Ranking nanobody variants against a Streptomyces immunity protein

The starting design is a 120-residue nanobody that sits along a helix of its target, immunity protein 8 of a Streptomyces polymorphic toxin system. All structures and binding effects here come from computation rather than measurement.

Target: MEKVTVPAGLKSALSEKFGGVGDPEFLLSEISLAGDTENLTLSMHVTVALGSERREKWLLRLELSGGDAEAALPHAPAETYNWLALMVQANVIEWWHTRNTAPNIPEPPRRIG

Starting design: EVQLLESGGGEVQPGGSLRLSCAASGFTSNPIMESWYRQAPGKQREWVSVIYPTGSTHYAESVKGRFTISRDNAKNTLYLQMSSLRAEDTAVYYCARVDAGDGLSVYLSWGQGTLVTVKP

Structure prediction before any mutation:
């Protein structure tokens, strides 16, 4: 797995979708990409705010392939970064409700804090 | 409020086919993501298939080539065409969708489930 630079536009789009609203609130950190142009893994820490006083931190790995992987590469149009950020948000929400897998999260996330 | 109603479940012989439907009612917009899940007795709920507004579809490895997800925008209905059914496909099948709410919020809706039984 080779590290891939996370495009600034994708970081911005993710920050917008995970910018501190919701119940629970999800906050992203430690965002990284690895793989190749056809298959990428988006890794991140997700902090889940459970009310004002409790937080959980989880390691999530999203698998991106084909067009989803292309949307994460440099020079992709801004609209593809916005779409990818929405898809990531939806996967995080589905994971949280199942506490298991989601369409692009094939392995159950691991709690790390 | 948005409600999801699954239908099309039933009993079927191995090798048979069924088509599941998930009709959305109430006020709805274009969903961000529509999915099918299933839960067999004694097992965790597992993802089966997803369709995105881009038309992109994905399938769990255990159902690839046998199941097809689709939607009818005019009817606001999600489908799962199941073919070559096997005993291990016996489960309650749930549809789910993620919709945009006010501001930056999104919300997840689930149906109540429809039972698919593949006879041994």
């Amino acid at each position: 797995m080779e590290k891939v630079t996370v495009p600034a536009g994708l970081k911005s789009a993710l920050s917008e979708k995970f910018g501190g609203v919701g119940d629970p609130e999800f906050l992203l950190s430690e965002i990284s990409l690895a793989g190749d142009t056809e298959n990428l893994t988006l890794s991140m820490h997700v902090t889940v705010a459970l009310g004002s006083e409790r937080r959980e931190k989880w390691l999530l790995r999203l698998e991106l392939s084909g067009g989803d992987a292309e949307a994460a590469l440099p020079h992709a149009p801004a609209e593809t970064y916005n779409w990818l950020a929405l898809m990531v948000q939806a996967n995080v929400i589905e994971w949280w409700h199942t506490r298991n897998t989601a369409p692009n999260i094939p392995e159950p996330p691991r709690r790390i804090g | 409020e948005v409600q999801l109603l699954e239908s099309g479940g039933g009993e079927v012989q191995p090798g048979g086919s069924l088509r599941l439907s998930c009709a959305a009612s109430g006020f709805t917009s274009n969903p961000i993501m529509e999915s099918w899940y299933r839960q067999a007795p004694g097992k965790q709920r597992e993802w089966v298939s997803v369709i995105y507004p881009t038309g992109s579809t994905h399938y769990a490895e255990s159902v690839k080539g046998r199941f097809t997800i689709s939607r009818d925008n005019a009817k606001n209905t999600l489908y799962l065409q199941m073919s070559s059914l096997r005993a291990e496909d016996t489960a309650v099948y749930y549809c789910a969708r993620v919709d945009a709410g006010d501001g930056l919020s999104v919300y997840l809706s689930w149906g109540q489930g429809t039972l698919v039984t593949v006879k041994p």

Residues are numbered sequentially along each chain, without an antibody numbering scheme. At the centre of the site is the target's Glu94, which takes hydrogen bonds from the binder's Ser35 and Tyr37 and is flanked by the binder's Met33 and Val98. The CDR2 loop covers the target's Trp83 and Met87, CDR3 follows Gln89, Ile93 and His97, and framework residues meet Thr98 and Pro103. This design is the current lead until a candidate outranks it, and each candidate is built on the current lead.

The M33Y variant is likely to bind the target far less avidly than the current lead. The binder's Met33, in CDR1, fits among the target's Ala90, Glu94 and Pro103. With tyrosine there, no reliable binding arrangement emerges, perhaps because a rigid ring cannot follow a space that suits flexible methionine.

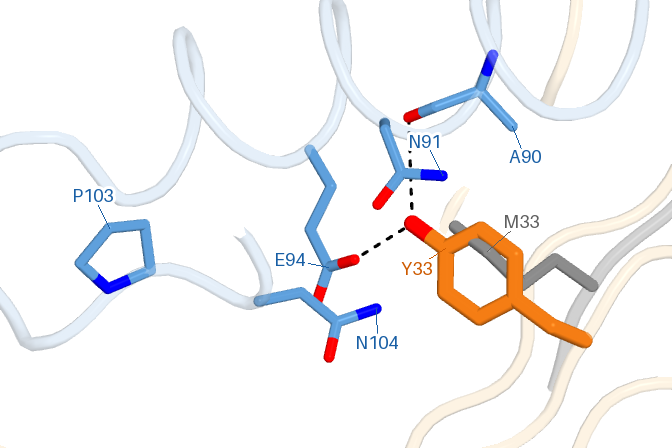
M33Y beside the target's Ala90, Glu94 and Pro103, with the old side chain in gray, the new one in orange and target residues in blue. Throughout, dashed lines are the polar contacts of just the one model drawn; some don't hold up in repeat predictions, and the text doesn't count them.

Binding is modelled for T54P, which hurts it. Thr54, in the binder's CDR2, rests against the target's Trp83. Proline restricts the backbone and may reshape this turn, although the candidate's placement is too uncertain to show that.

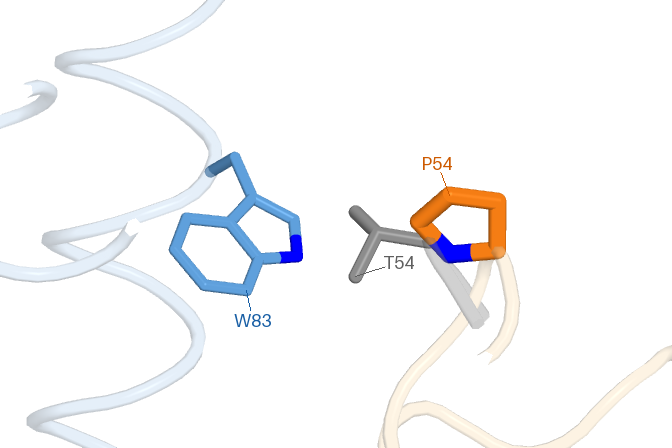
T54P next to the target's Trp83.

Y52D is worth a look, because it is predicted to impair binding severely. The binder's Tyr52, also in CDR2, lies against the target's Trp83 and Met87 and hydrogen-bonds to Asn91 and Asn104. The candidate has no dependable fit. Aspartate is probably too short to reach the polar partners, and its charge is a poor match for the nonpolar ones.

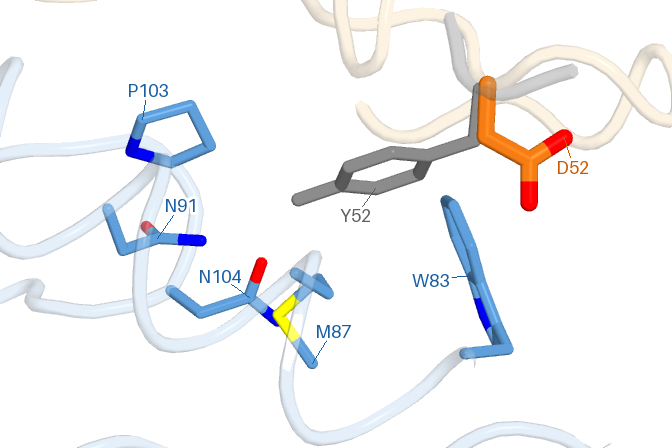
Y52D laid onto the earlier design's pose, near the target's Trp83, Met87, Asn91 and Asn104.

Flag on S35G: a large predicted affinity loss. Glycine removes the hydroxyl through which the binder's Ser35, in CDR1, bonds to the target's Glu94. The new contacts are unresolved, but leaving a partly buried carboxylate short of a partner could be costly, as could loosening the backbone.

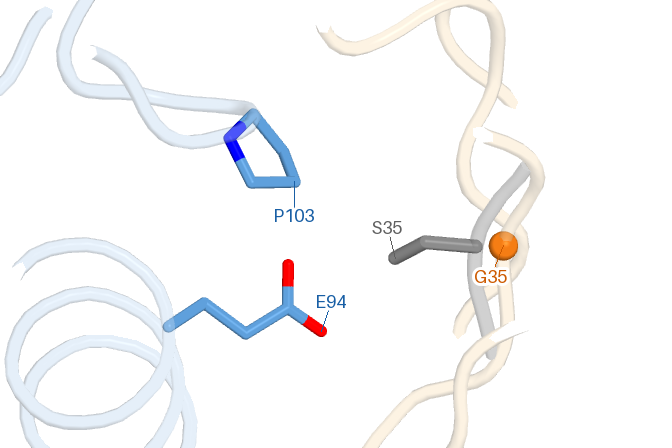
S35G laid onto the earlier design's pose, beside the target's Glu94 and Pro103.

The H58K+S105N+L108K variant is expected to bind less avidly than the current lead. Before the change, the binder's His58 in CDR2 hydrogen-bonds to the target's Asp68. In CDR3, Ser105 has no lasting contact, while Leu108 covers the target's Ile93, Glu94 and His97. The candidate cannot be placed with confidence. Putting a charge on Leu108's patch is a plausible cause, but the replacements are not tested separately.

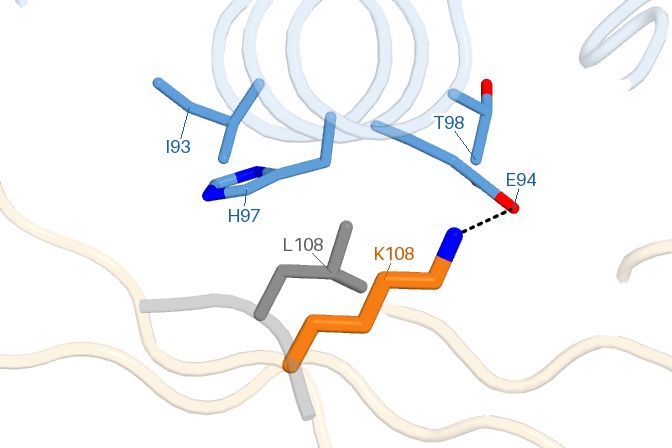
L108K against the target's Ile93, Glu94, His97 and Thr98.

Binding is computed for Y52A+L104F+V106W, and the combination weakens it. Alanine removes the binder's Tyr52 ring and hydroxyl. In CDR3, Leu104 touches the target's Val21 and makes a backbone hydrogen bond to Gln89, while the binder's Val106 sits on the target's Gln89 and Ile93. Larger aromatics might crowd this surface or partly offset the missing tyrosine. Without a settled arrangement, their roles stay open.

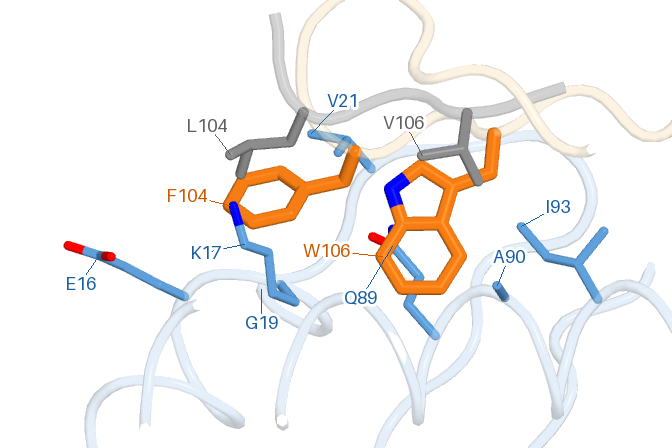
V106W and L104F laid onto the earlier design's pose, near the target's Val21, Gln89 and Ile93.

S35R+Y52H+L108K merits a look, because it sharply impairs predicted binding. All three binder positions contact the target helix in the current lead, and the candidate finds no convincing way to sit. Arginine could complement the target's Glu94 but may be too big for serine's place, histidine has less reach than tyrosine, and lysine brings charge toward the target's Ile93. Any of them could contribute.

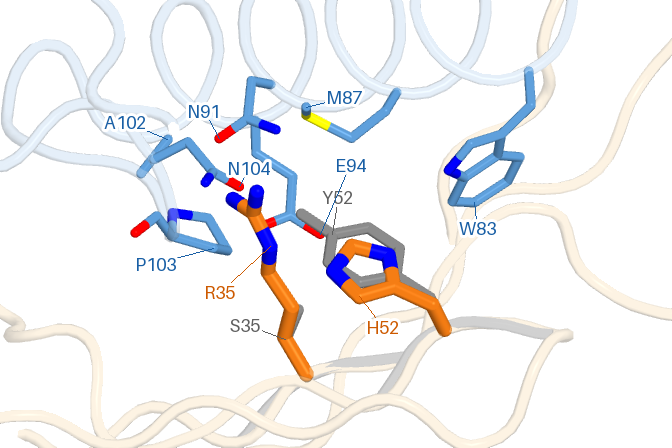
Y52H and S35R laid onto the earlier design's pose, with the target's Trp83, Met87, Asn91 and Glu94.

Flag on I32V: a large predicted affinity gain. The binder's Ile32, in CDR1, contacts the target's Leu86. Valine keeps that contact and also meets Trp83, despite being one carbon smaller. The trimmer side chain may let the loop settle closer to this hydrophobic stretch of helix. This candidate becomes the current lead, and Val32 is carried forward.

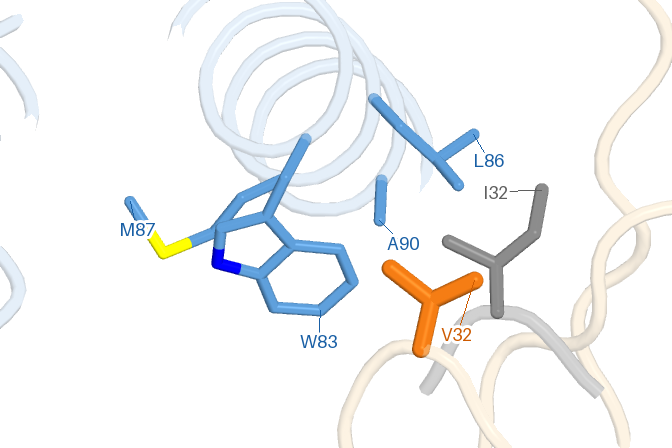
I32V among the target's Trp83, Leu86, Met87 and Ala90.

The S35N+S56R+A100L variant is likely to bind much less avidly than the current lead. The binder's Ser56 in CDR2 only grazes the target's Asp68, and Ala100 in CDR3 has no consistent partner. The candidate's own contacts are uncertain. Disturbing Ser35's bond to the target's Glu94 would fit the S35G result, though the two other enlarged side chains may share the blame.

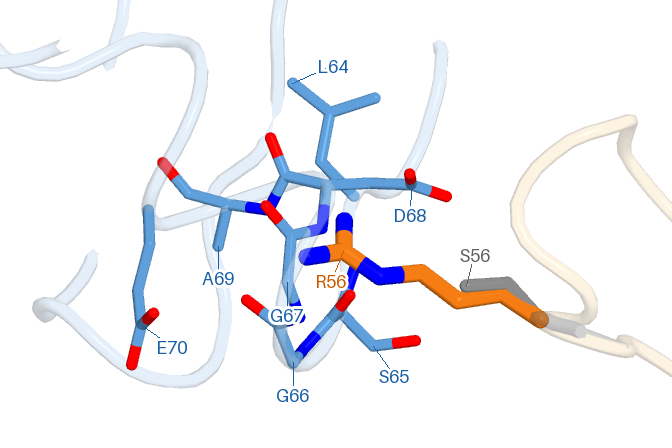
S56R laid onto the earlier design's pose, alongside the target's Leu64 through Glu70.

Binding is modelled for M33W, which hurts it badly. In the current lead, the binder's Met33 nestles against the target's Ala90, Asn91 and Glu94. Tryptophan, like tyrosine before it, yields no trustworthy complex, which suggests that this space does not suit a broad ring.

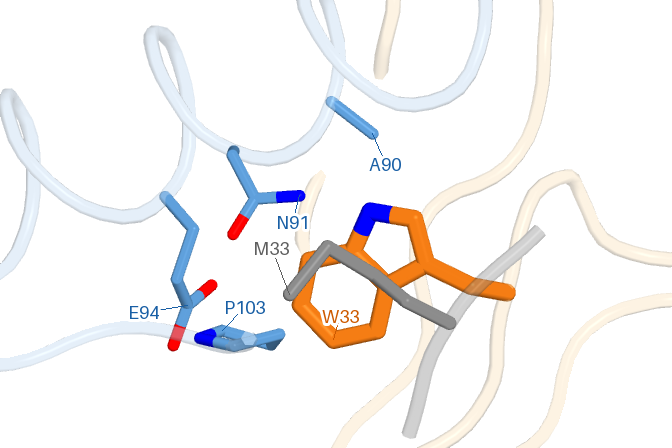
M33W beside the target's Ala90, Asn91, Glu94 and Pro103.

V98W is worth a look, because it is expected to impair binding greatly. The binder's Val98, at the base of CDR3, sits directly on the target's Ala90 and Glu94. The candidate's position is poorly defined, and the likely difficulty is that so much added bulk holds the helix away.

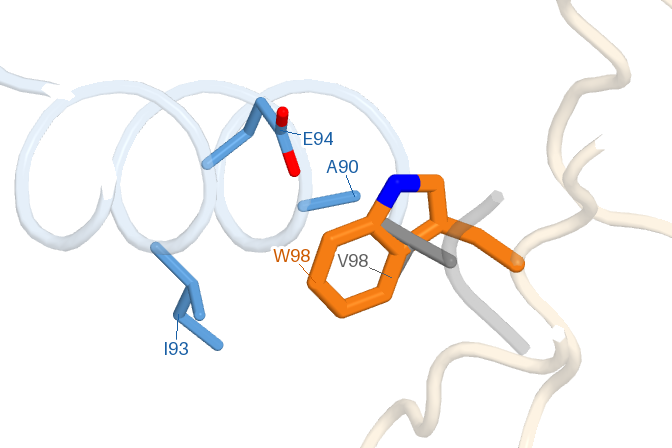
V98W facing the target's Ala90, Ile93 and Glu94.

Flag on L104T: little or no change in predicted affinity. In the current lead, the binder's Leu104 leans on the target's Glu16. Threonine leans on neighbouring Lys17 instead and keeps the backbone hydrogen bond to Gln89. The trade appears even, so a large hydrophobic side chain seems unnecessary here. The replacement is not kept.

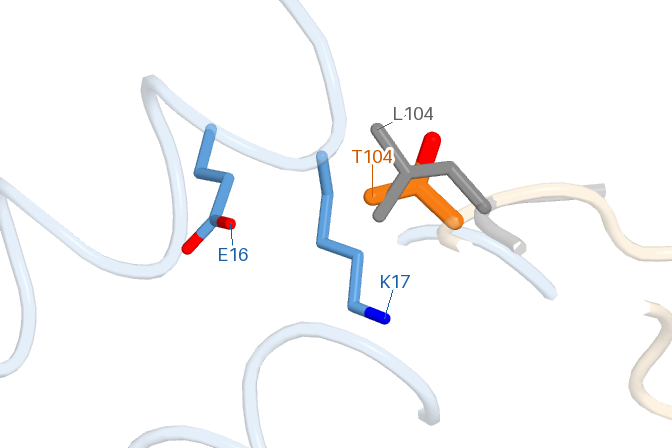
L104T near the target's Glu16 and Lys17.

The P53K+H58K+L104Q variant is predicted to bind more avidly than the current lead. In CDR2, Lys53 rests on the target's Trp83 as proline did, and Lys58 brushes the target's Glu63 where histidine brushed Ser65. The binder's Gln104 exchanges leucine's contact with the target's Glu16 for a hydrogen bond to Lys17, retaining the backbone bond to Gln89. That polar contact may help, but no single replacement can take the credit. All three join the current lead.

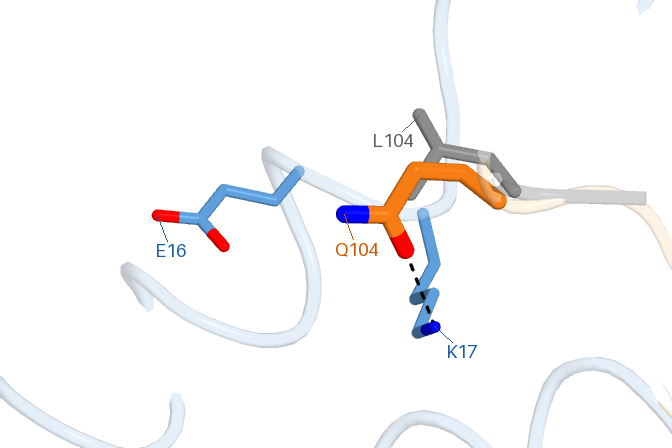
L104Q near the target's Glu16 and Lys17.

Binding is computed for Q104K, which helps it. The binder's Lys104 gives up glutamine's bond to the target's Lys17, hydrogen-bonds to the backbone of Glu16 and Gly19, and lies along Glu16 and Val21. The backbone bond to Gln89 persists. Lysine plausibly suits this spot because its charged tip can meet carbonyl oxygens where a helix ends, while its carbon chain packs.

Contacts shift elsewhere too. The binder's Met33, Gln44 and Arg45 pick up the target's Pro103, Asn100 and Thr98, respectively, while the binder's Val32 loses touch with the target's Ala90 and Tyr52 loses its bond to the target's Asn91. Lys104 is carried into the current lead.

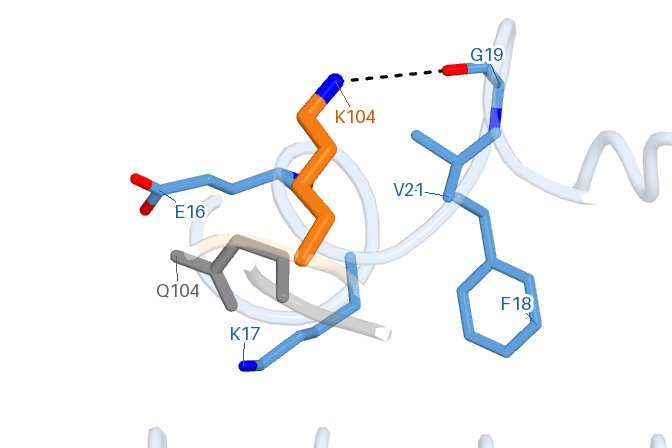
Q104K beside the target's Glu16, Lys17, Gly19 and Val21.

Y52G deserves a look, because it strongly impairs modelled binding. The binder's Tyr52 covers the target's Trp83 and Met87 and bonds to Asn104, whereas glycine holds no stable contact. The binder's Met33 also parts from the target's Glu94, and its Thr54 from the target's Trp83, suggesting that the ring helps seat its neighbours.

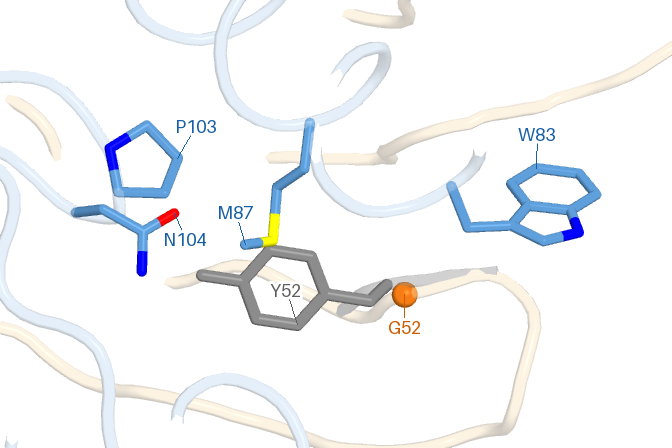
Y52G with the target's Trp83, Met87, Pro103 and Asn104.

Flag on T28I+M33Y+K104R: a large predicted affinity loss. Binder position 28, in CDR1, has no steady partner before or after. Tyr33 packs against the target's Ala90 and Glu94 and hydrogen-bonds to both, reaching Ala90 at its backbone, but lacks methionine's contacts with Asn91 and Pro103. The binder's Arg104 keeps the bonds to the target's Glu16 and Gln89 while losing the Gly19 bond and lysine's packing.

The binder's Tyr52 and Val98 also slip off the target's Trp83 and Glu94, respectively. M33Y is a suspect, given its earlier result alone, though its share here is unknown. New hydrogen bonds apparently need not make up for disturbed packing.

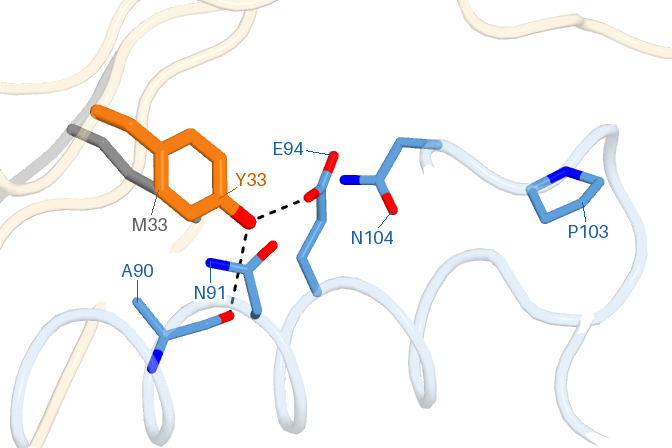
M33Y among the target's Ala90, Asn91, Glu94 and Pro103.

The best design overall carries I32V+P53K+H58K+L104K and ranks far above the start in predicted binding, with a confidently modelled interface.

Final design: EVQLLESGGGEVQPGGSLRLSCAASGFTSNPVMESWYRQAPGKQREWVSVIYKTGSTKYAESVKGRFTISRDNAKNTLYLQMSSLRAEDTAVYYCARVDAGDGKSVYLSWGQGTLVTVKP

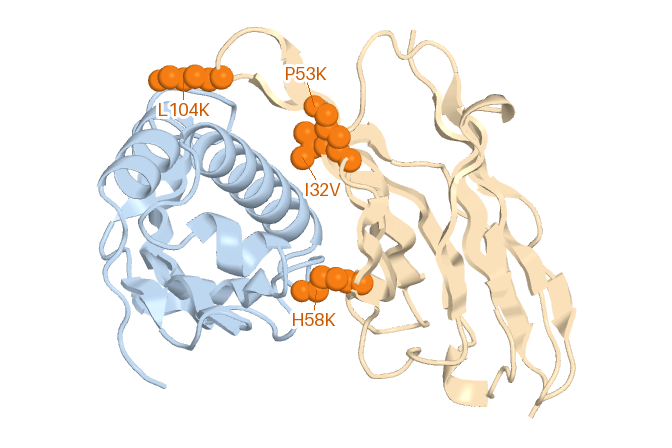
The whole final complex, with the target in pale blue, the binder in pale orange and the side chains that differ from the start as orange spheres.

The predictions favor a binder that fits closely along the target's helix from Trp83 to Thr98. Around the target's Glu94, that means a small hydrogen-bonding serine at binder position 35, flexible methionine at 33 and compact valine at 98. The binder's Tyr37, Trp47 and Trp110 add framework contacts, though no candidate varies them. By the target's Trp83, the preference is for tyrosine at binder position 52, offering both a ring and a hydroxyl, and for valine over isoleucine at 32. At binder position 104, lysine does best, reaching the target's backbone at Glu16 and Gly19. The lysines at 53 and 58 are supported only as part of a combination.

On the binder, the predictions disfavor large aromatics at 33 or 98, stripping the ring from 52, glycine at 35 and proline at 54. Larger side chains at 35 and lysine in place of Leu108 also look unpromising, although they appear only alongside other replacements.